# Designing a nanobody against a carrier domain-containing protein from Actinomycetes

Target sequence: MEHTTPDADTADLYGRAVATIADSLAKAMQVDAVTITENSRLFDELGLDSTTVLGLLMTIEEELGMEFDTDDLEQHHFETVGSLAALVREQAGEQAGA

Starting nanobody, numbered sequentially rather than by an antibody scheme: QVQLVESGGGLVRPGGSLRLSCAASGSILTFLLMGWYRQAPGKQRELVARIYLNGRKKYADSVKGRFTISRDNAKNAVYLQMNSLKPEDTAVYYCNAIRISRGEWRYWGQGTQVTVSS

Structure prediction before any mutation:
Amino acid sequence: MEHTTPDADTADLYGRAVATIADSLAKAMQVDAVTITENSRLFDELGLDSTTVLGLLMTIEEELGMEFDTDDLEQHHFETVGSLAALVREQAGEQAGA
Amino acid sequence: QVQLVESGGGLVRPGGSLRLSCAASGSILTFLLMGWYRQAPGKQRELVARIYLNGRKKYADSVKGRFTISRDNAKNAVYLQMNSLKPEDTAVYYCNAIRISRGEWRYWGQGTQVTVSS
Repeated sequence: MEHTTPDADTADLYGRAVATIADSLAKAMQVDAVTITENSRLFDELGLDSTTVLGLLMTIEEELGMEFDTDDLEQHHFETVGSLAALVREQAGEQAGA
Repeated sequence: QVQLVESGGGLVRPGGSLRLSCAASGSILTFLLMGWYRQAPGKQRELVARIYLNGRKKYADSVKGRFTISRDNAKNAVYLQMNSLKPEDTAVYYCNAIRISRGEWRYWGQGTQVTVSS
């Protein structure tokens, strides 16, 4: 569990997103979550498809208390675990300001 | 190659109804989401409604309560029931679909005109 400071909220959210994404995918693939890192490739290594993405997005919304704006979803957001976590940080930050 | 084929546009009087349909042709794909955008003359294209693979829906505020989106996953089709139409609903309506893949993942229809006038 990562400790936070007031100035690290956005960076802490990225780390929490990575952990949430890795845990969700590890359960779906029946592997240990520690084998999934921010550099893990979602298509090549993890077999991402639309059904898996839907489940993943819903898990992220539930665990991190945010709502995705799918208008802003782009292919590069789904290159790696880290790129998806960066999208989470960006969109959750925008919702905090709204 | 996949094409989105739209139908159901036309001319209708204020207060009337139209039902738009859009189906993917060419192959069977699983779309994460499908939806409708519209663009009136001189305005930016805007989201009207979208529907996720699991049936979750989102509407623009301007159409809530009047428009209903639905999808038929077996047919790869999306529908927009438009009731209580107003002149400000006049626009070209575009079908949109997103599939998560390495290749082409965003698909657009050619658009269908909806005109609401006396």

Every structure and outcome here is a computer prediction, not a laboratory measurement.

## The tip of CDR3

What is the net effect of changing the binder's glycine 103 to glutamine? Gly103 only grazes the target's Gln75. No net effect on binding is predicted, so the starting design remains the parent, the design on which each variant is built and judged. Glutamine stays just as peripheral, although binder Lys58 gains a salt bridge to target Glu67.

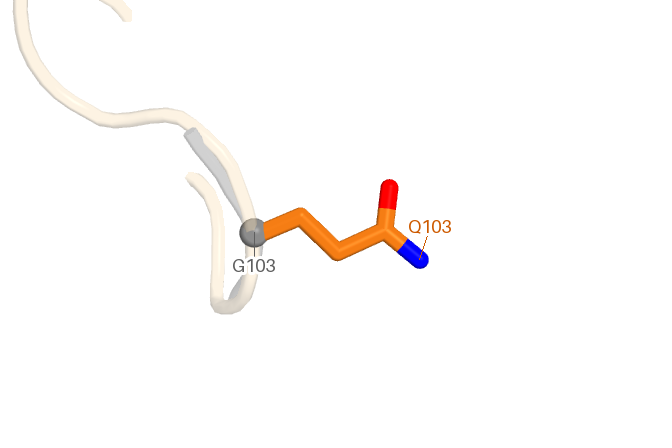
Glycine 103 to glutamine, with no target residue near enough to draw; close-ups show old side chains in gray, new ones in orange and target residues in blue. In every panel, a dashed line is a polar contact in that particular model; some don't hold up in repeat predictions, and the text doesn't count them.

Does changing the same glycine 103 to alanine improve binding? No, predicted binding is neither better nor worse, and the parent stays. Alanine also just brushes target Gln75, and the same Lys58 bridge appears. This position probably lies too far out to matter much.

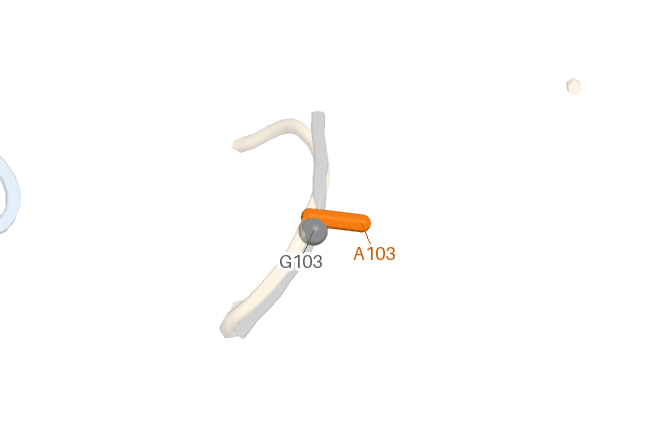
Glycine 103 to alanine, with no target residue near enough to draw.

## The faces of CDR2 and CDR3

Is a variant with tyrosine 52 to lysine and arginine 56 to lysine a better binder? In CDR2, Tyr52 rests against target Thr70 and hydrogen-bonds to it, while Arg56 pairs with target Glu61. No, it is predicted to be poorer and is set aside. Lys52 takes over Glu61, Lys56 finds no steady partner, and binder Arg50 also loses its bond to Thr70. Relocating the salt bridge apparently does not repay these losses.

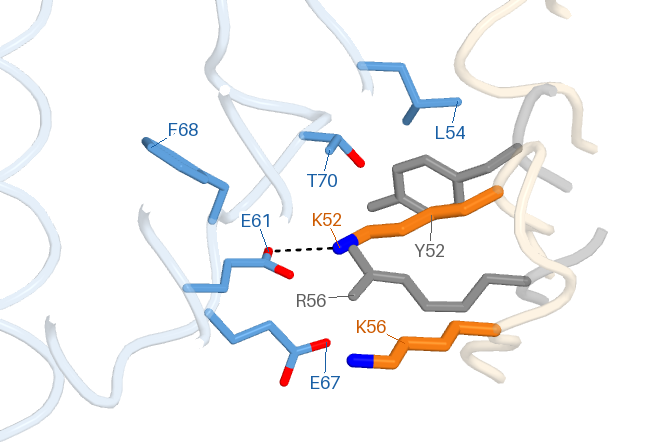
Tyrosine 52 to lysine and arginine 56 to lysine, with target Leu54, Glu61, Glu67 and Thr70.

Does isoleucine 100 to arginine damage the interface? This CDR3 residue nestles against the target's Phe43, Ser50 and Val53, with a backbone hydrogen bond to Ser50. Yes, predicted binding suffers badly, and the variant is dropped. No reliable bound structure emerges, plausibly because a charged group is costly to bury in this largely hydrophobic pocket.

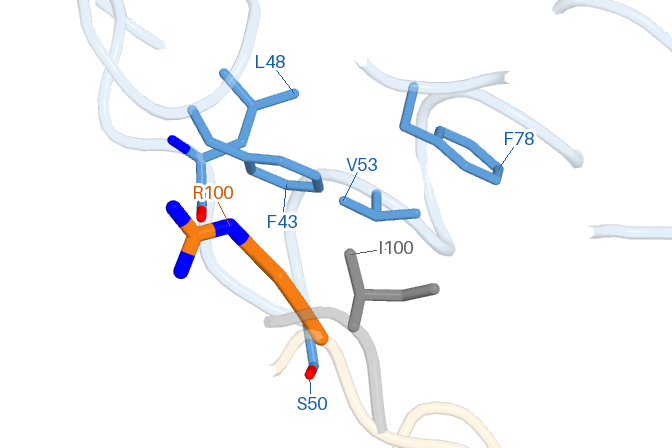
Isoleucine 100 to arginine, with target Phe43, Leu48, Ser50, Val53 and Phe78.

What is the net effect of arginine 102 to isoleucine? Binder Arg102 lies against target Phe43, forms a salt bridge with Asp44 and makes a backbone hydrogen bond to Gln75. A net loss is predicted, so arginine stays. Isoleucine preserves the Phe43 and Gln75 contacts but cannot pair with Asp44, which likely explains the decline.

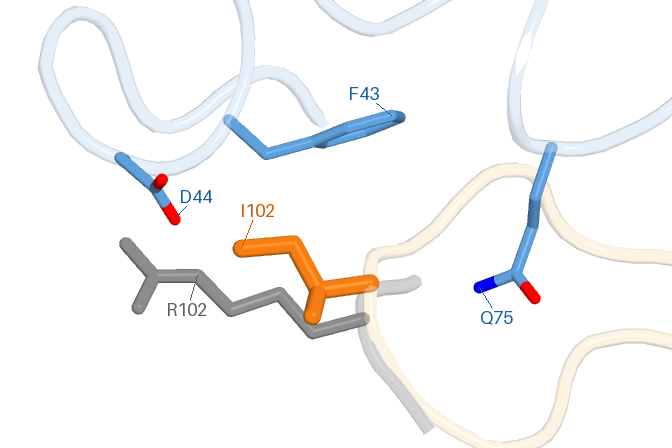
Arginine 102 to isoleucine, with target Phe43, Asp44 and Gln75.

Does glutamate 104 to leucine improve binding? Glu104, in CDR3, has no lasting contact with the target. Yes, an improvement is predicted, and this variant becomes the parent. Leucine settles against target Leu73 and Phe78 and makes a backbone hydrogen bond to Gln75. Burying a hydrophobic side chain, and removing a negative charge near an acidic target, seem to outweigh binder Arg102 losing its hold on target Phe43 and Asp44.

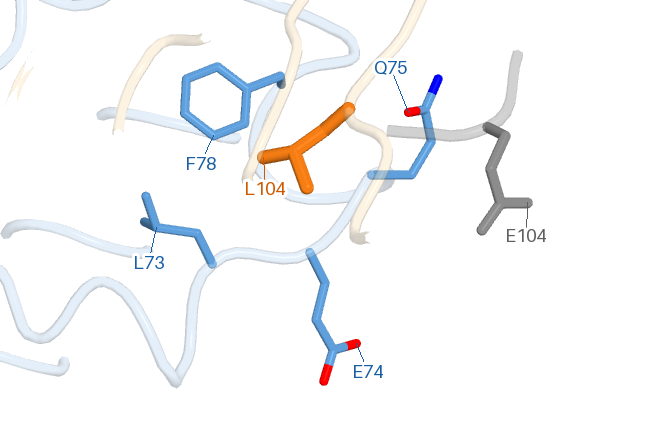
Glutamate 104 to leucine, with the old binder laid onto the new pose beside target Leu73, Glu74, Gln75 and Phe78.

Does combining tyrosine 52 to glycine with isoleucine 98 to valine make a better binder? Tyr52 now covers target Leu54 and Met58, while Ile98 in CDR3 skims target Thr70. No, it is predicted to be far poorer and is discarded. Neither smaller residue keeps a steady contact. Removing the ring probably leaves hydrophobic surface uncovered, though the valine may share the blame.

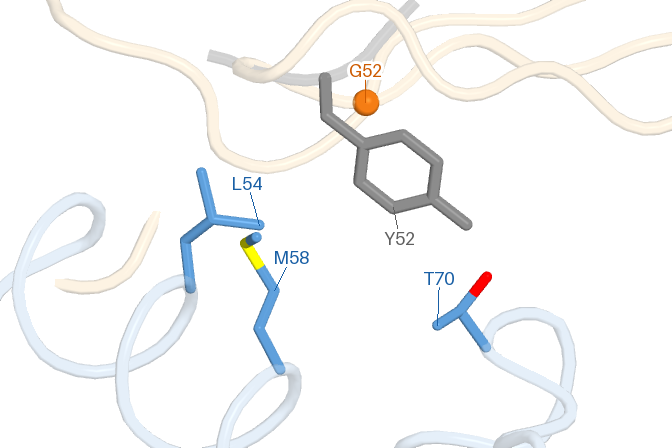
Tyrosine 52 to glycine, with target Leu54, Met58 and Thr70.

Do asparagine 54 to methionine and arginine 106 to serine damage the interface? Asn54 in CDR2 touches target Leu54. Arg106 in CDR3 lies along target Asp71 and hydrogen-bonds to the backbone of Thr70, Asp71 and Leu73. Yes, computed binding suffers severely, and the parent stays. The variant has no dependable pose to inspect. Serine is presumably too short to replace arginine's bonds, but the substitutions cannot be separated.

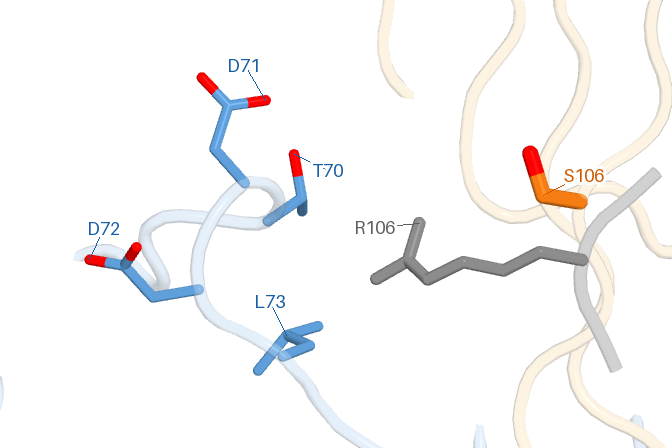
Arginine 106 to serine, with target Thr70, Asp71, Asp72 and Leu73.

## The rim and flanks of the site

What is the net effect of threonine 30 to serine with lysine 57 to methionine? Thr30 in CDR1 makes a backbone hydrogen bond to target Ser50, and Lys57 in CDR2 has no steady partner. No net effect is predicted, and neither is kept. Ser30 retains the bond and Met57 remains unengaged, suggesting that these side chains contribute little.

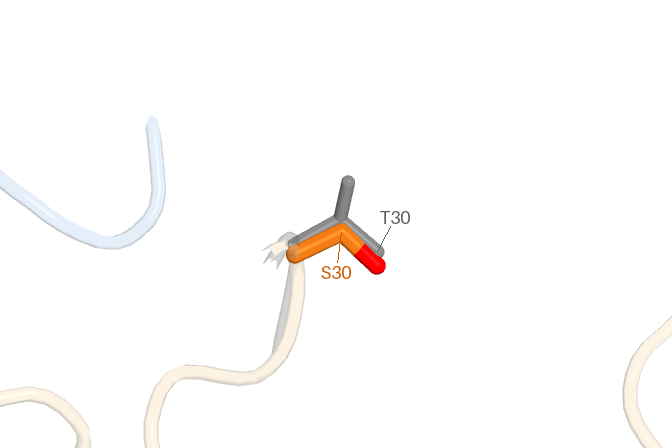
Threonine 30 to serine, with no target residue near enough to draw.

Does isoleucine 98 to threonine with leucine 104 to isoleucine improve binding? Binder Ile98 grazes target Thr70, and Leu104 sits against target Leu73 and Phe78. No, a regression is predicted, so the parent stays. Ile104 additionally reaches target Phe43, Glu74 and Gln75, but Thr98 loses touch and binder Arg106 gives up its bond to the Asp71 backbone. Wider contact at one position may not offset losses elsewhere.

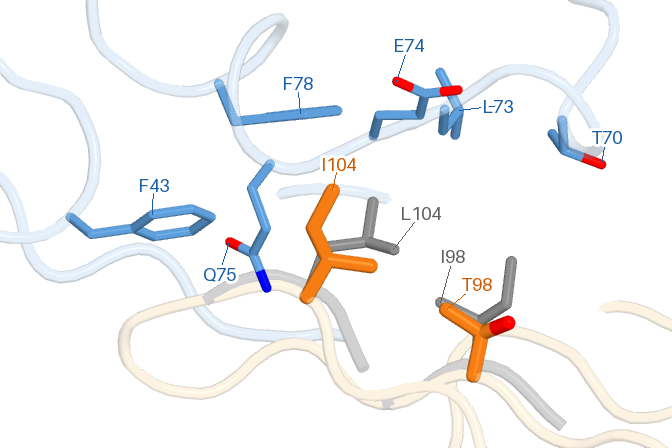
Leucine 104 to isoleucine and isoleucine 98 to threonine, with target Phe43, Thr70, Leu73 and Phe78.

Does tyrosine 52 to leucine give a better binder? The ring lies across target Leu54 and Met58. No, the two are predicted to be on par, and tyrosine stays. Leucine still meets Leu54, although binder Tyr37 and Lys58 lose polar links to target Asp71 and Glu67. A sizeable hydrophobic side chain seems sufficient here, aromatic or not.

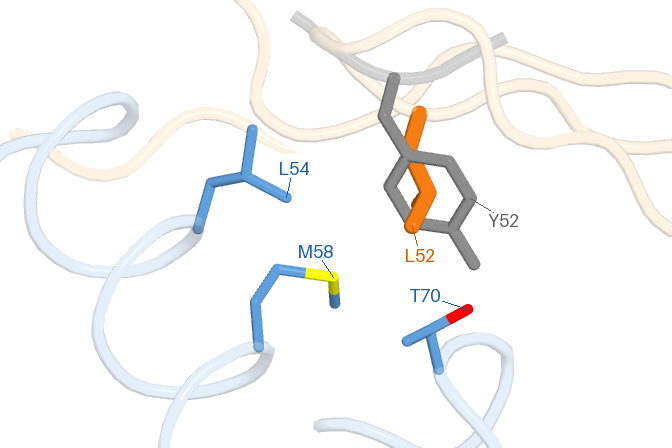
Tyrosine 52 to leucine, with target Leu54, Met58 and Thr70.

Do asparagine 54 to proline and arginine 99 to glutamate harm the interface? Binder Asn54 touches target Leu54, and Arg99 in CDR3 just brushes target Ser50. Yes, predicted binding falls sharply, and both are dropped. Pro54 reaches target Leu54 and Met58 and Glu99 stays marginal, while binder Leu32 loses contacts with target Ser50 and Val53. Proline may strain its loop, or the acidic target may repel glutamate.

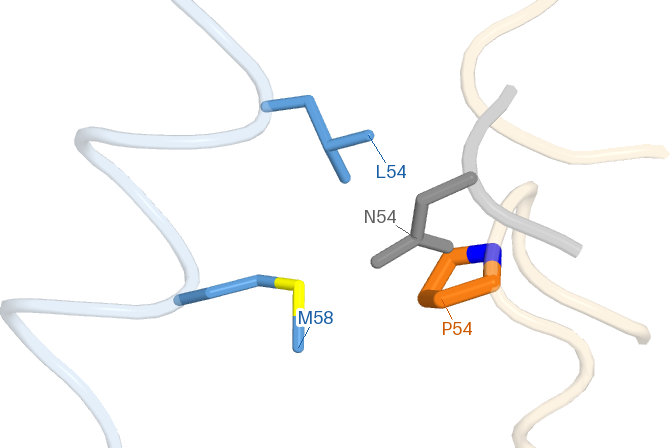
Asparagine 54 to proline, with target Leu54 and Met58.

## Around the target's Ser50, Leu54 and Thr70

What is the net effect of leucine 33 to arginine with isoleucine 100 to methionine? Leu33 in CDR1 leans on target Thr70, while Ile100 contacts target Phe43, Asp49, Ser50 and Val53. A net gain is predicted, making this the new parent. Arg33 hydrogen-bonds to Thr70 and forms a salt bridge with target Asp71. Met100 keeps the pocket contacts, extends to Phe78 and adds a bond between its backbone and that of Ser50. Both the positive charge and the flexible hydrophobic chain look well matched, but neither can take sole credit.

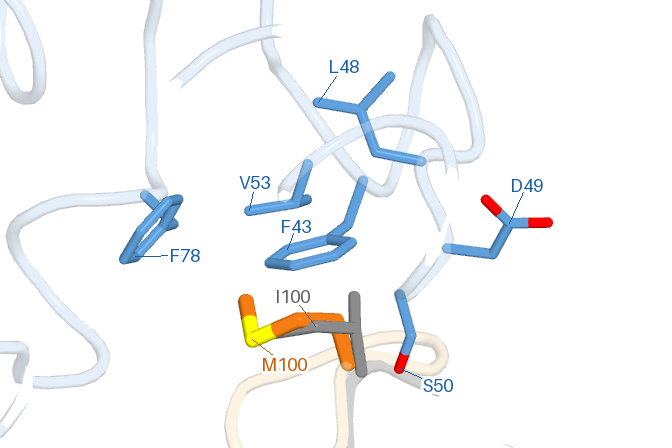
Isoleucine 100 to methionine, with target Phe43, Asp49, Ser50, Val53 and Phe78.

Does tyrosine 52 to valine with leucine 53 to methionine improve binding? Binder Tyr52 now contacts target Leu54 and Thr70, hydrogen-bonding to the latter, and binder Leu53 meets target Thr51 and Leu54. No, a regression is predicted, and the parent stays. Val52 scarcely reaches Thr70, Met53 moves to target Leu57 and Met58, and binder Leu32 slips off target Ser50 and Val53. Valine may be too small, or methionine may pull the loops out of place.

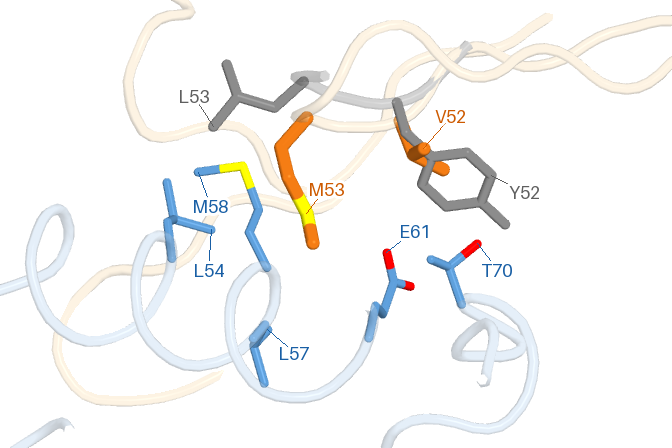
Leucine 53 to methionine and tyrosine 52 to valine, with the old binder laid onto the new pose beside target Leu54, Leu57, Met58 and Thr70.

Is a variant with leucine 53 to isoleucine and arginine 106 to asparagine a better binder? Leu53 touches target Thr51 and Leu54, while Arg106 grips the target backbone at Thr70, Asp71 and Leu73. No, it is predicted to be much poorer and is set aside. Ile53 keeps only Leu54, and Asn106 makes no lasting contact. Both variants lacking Arg106 fare badly, which points to its importance, although each carries another substitution.

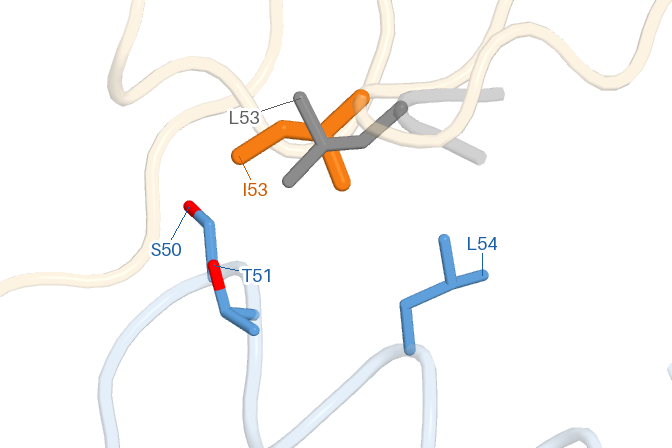
Leucine 53 to isoleucine, with target Ser50, Thr51 and Leu54.

Does leucine 53 to tyrosine damage the interface? Binder Leu53 again starts against target Thr51 and Leu54. Yes, modelled binding suffers greatly, so leucine stays. Tyrosine spreads over target Leu54, Leu57, Met58, Glu61 and Thr70 and hydrogen-bonds to Glu61. However, the binder shifts, and its Thr30 and Leu32 lose contacts around target Ser50. The ring seems to find room at the expense of CDR1.

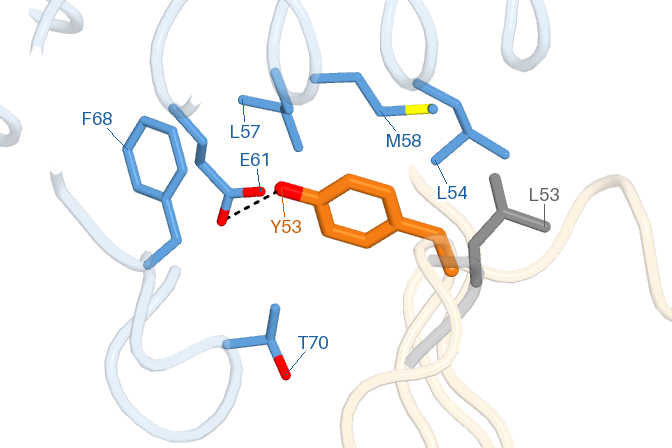
Leucine 53 to tyrosine, with the old binder laid onto the new pose beside target Leu54, Leu57, Met58, Glu61 and Thr70.

What is the net effect of arginine 99 to leucine? Binder Arg99 makes only glancing contact with target Ser50. A net gain is predicted, and the substitution is kept. Leucine is equally peripheral, but binder Leu32 regains a backbone hydrogen bond to Ser50. Direct contacts do not explain the gain; leucine may help seat the neighbouring loops.

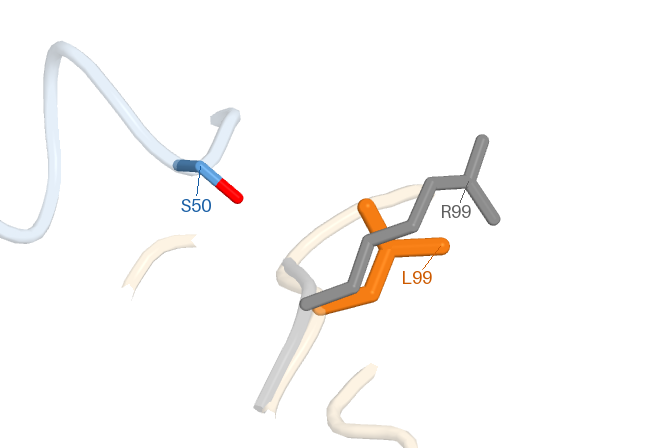
Arginine 99 to leucine, with target Ser50.

## What this target wants from a binder

The best design carries leucine 33 to arginine, arginine 99 to leucine, isoleucine 100 to methionine and glutamate 104 to leucine. It is predicted to bind far better than the start, with a confidently modelled interface.

Final sequence: QVQLVESGGGLVRPGGSLRLSCAASGSILTFLRMGWYRQAPGKQRELVARIYLNGRKKYADSVKGRFTISRDNAKNAVYLQMNSLKPEDTAVYYCNAILMSRGLWRYWGQGTQVTVSS

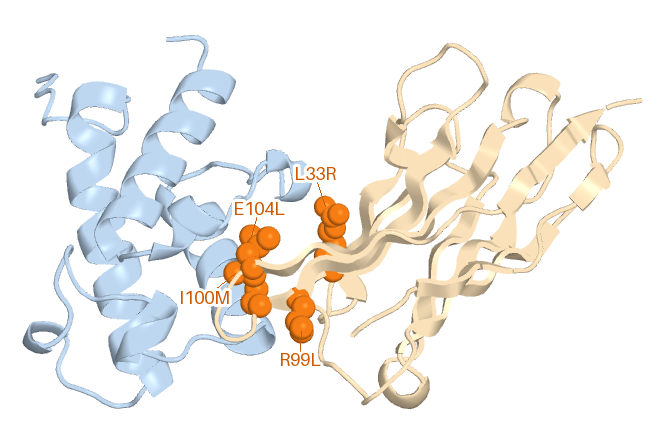
The final complex, with the target pale blue, the binder pale orange and side chains that differ from the start as orange spheres.

The predictions favor hydrophobic CDR3 side chains: Met100 in the pocket by target Phe43, Val53 and Phe78, and Leu104 against target Leu73 and Phe78. They also favor Leu99, probably indirectly. Binder Thr30 and Leu32 hold target Ser50, while position 52 suits a sizeable hydrophobic residue, tyrosine or leucine, over target Leu54.

Polar contacts centre on the target's acidic surface. Binder Arg33, Arg50 and Tyr37 converge on Asp71, Arg56 pairs with Glu61 and Glu67, and Arg106 binds the backbone around Asp71.

The predictions argue against arginine at binder position 100, tyrosine at 53 and isoleucine at 102. Less certainly, since the substitutions come in pairs, they discourage shortening Arg106, making position 52 small or charged, and replacing Asn54 or Ile98. Positions 30, 57 and 103 tolerate the substitutions tried. Above all, the predictions favor new contacts that leave the other loops well seated.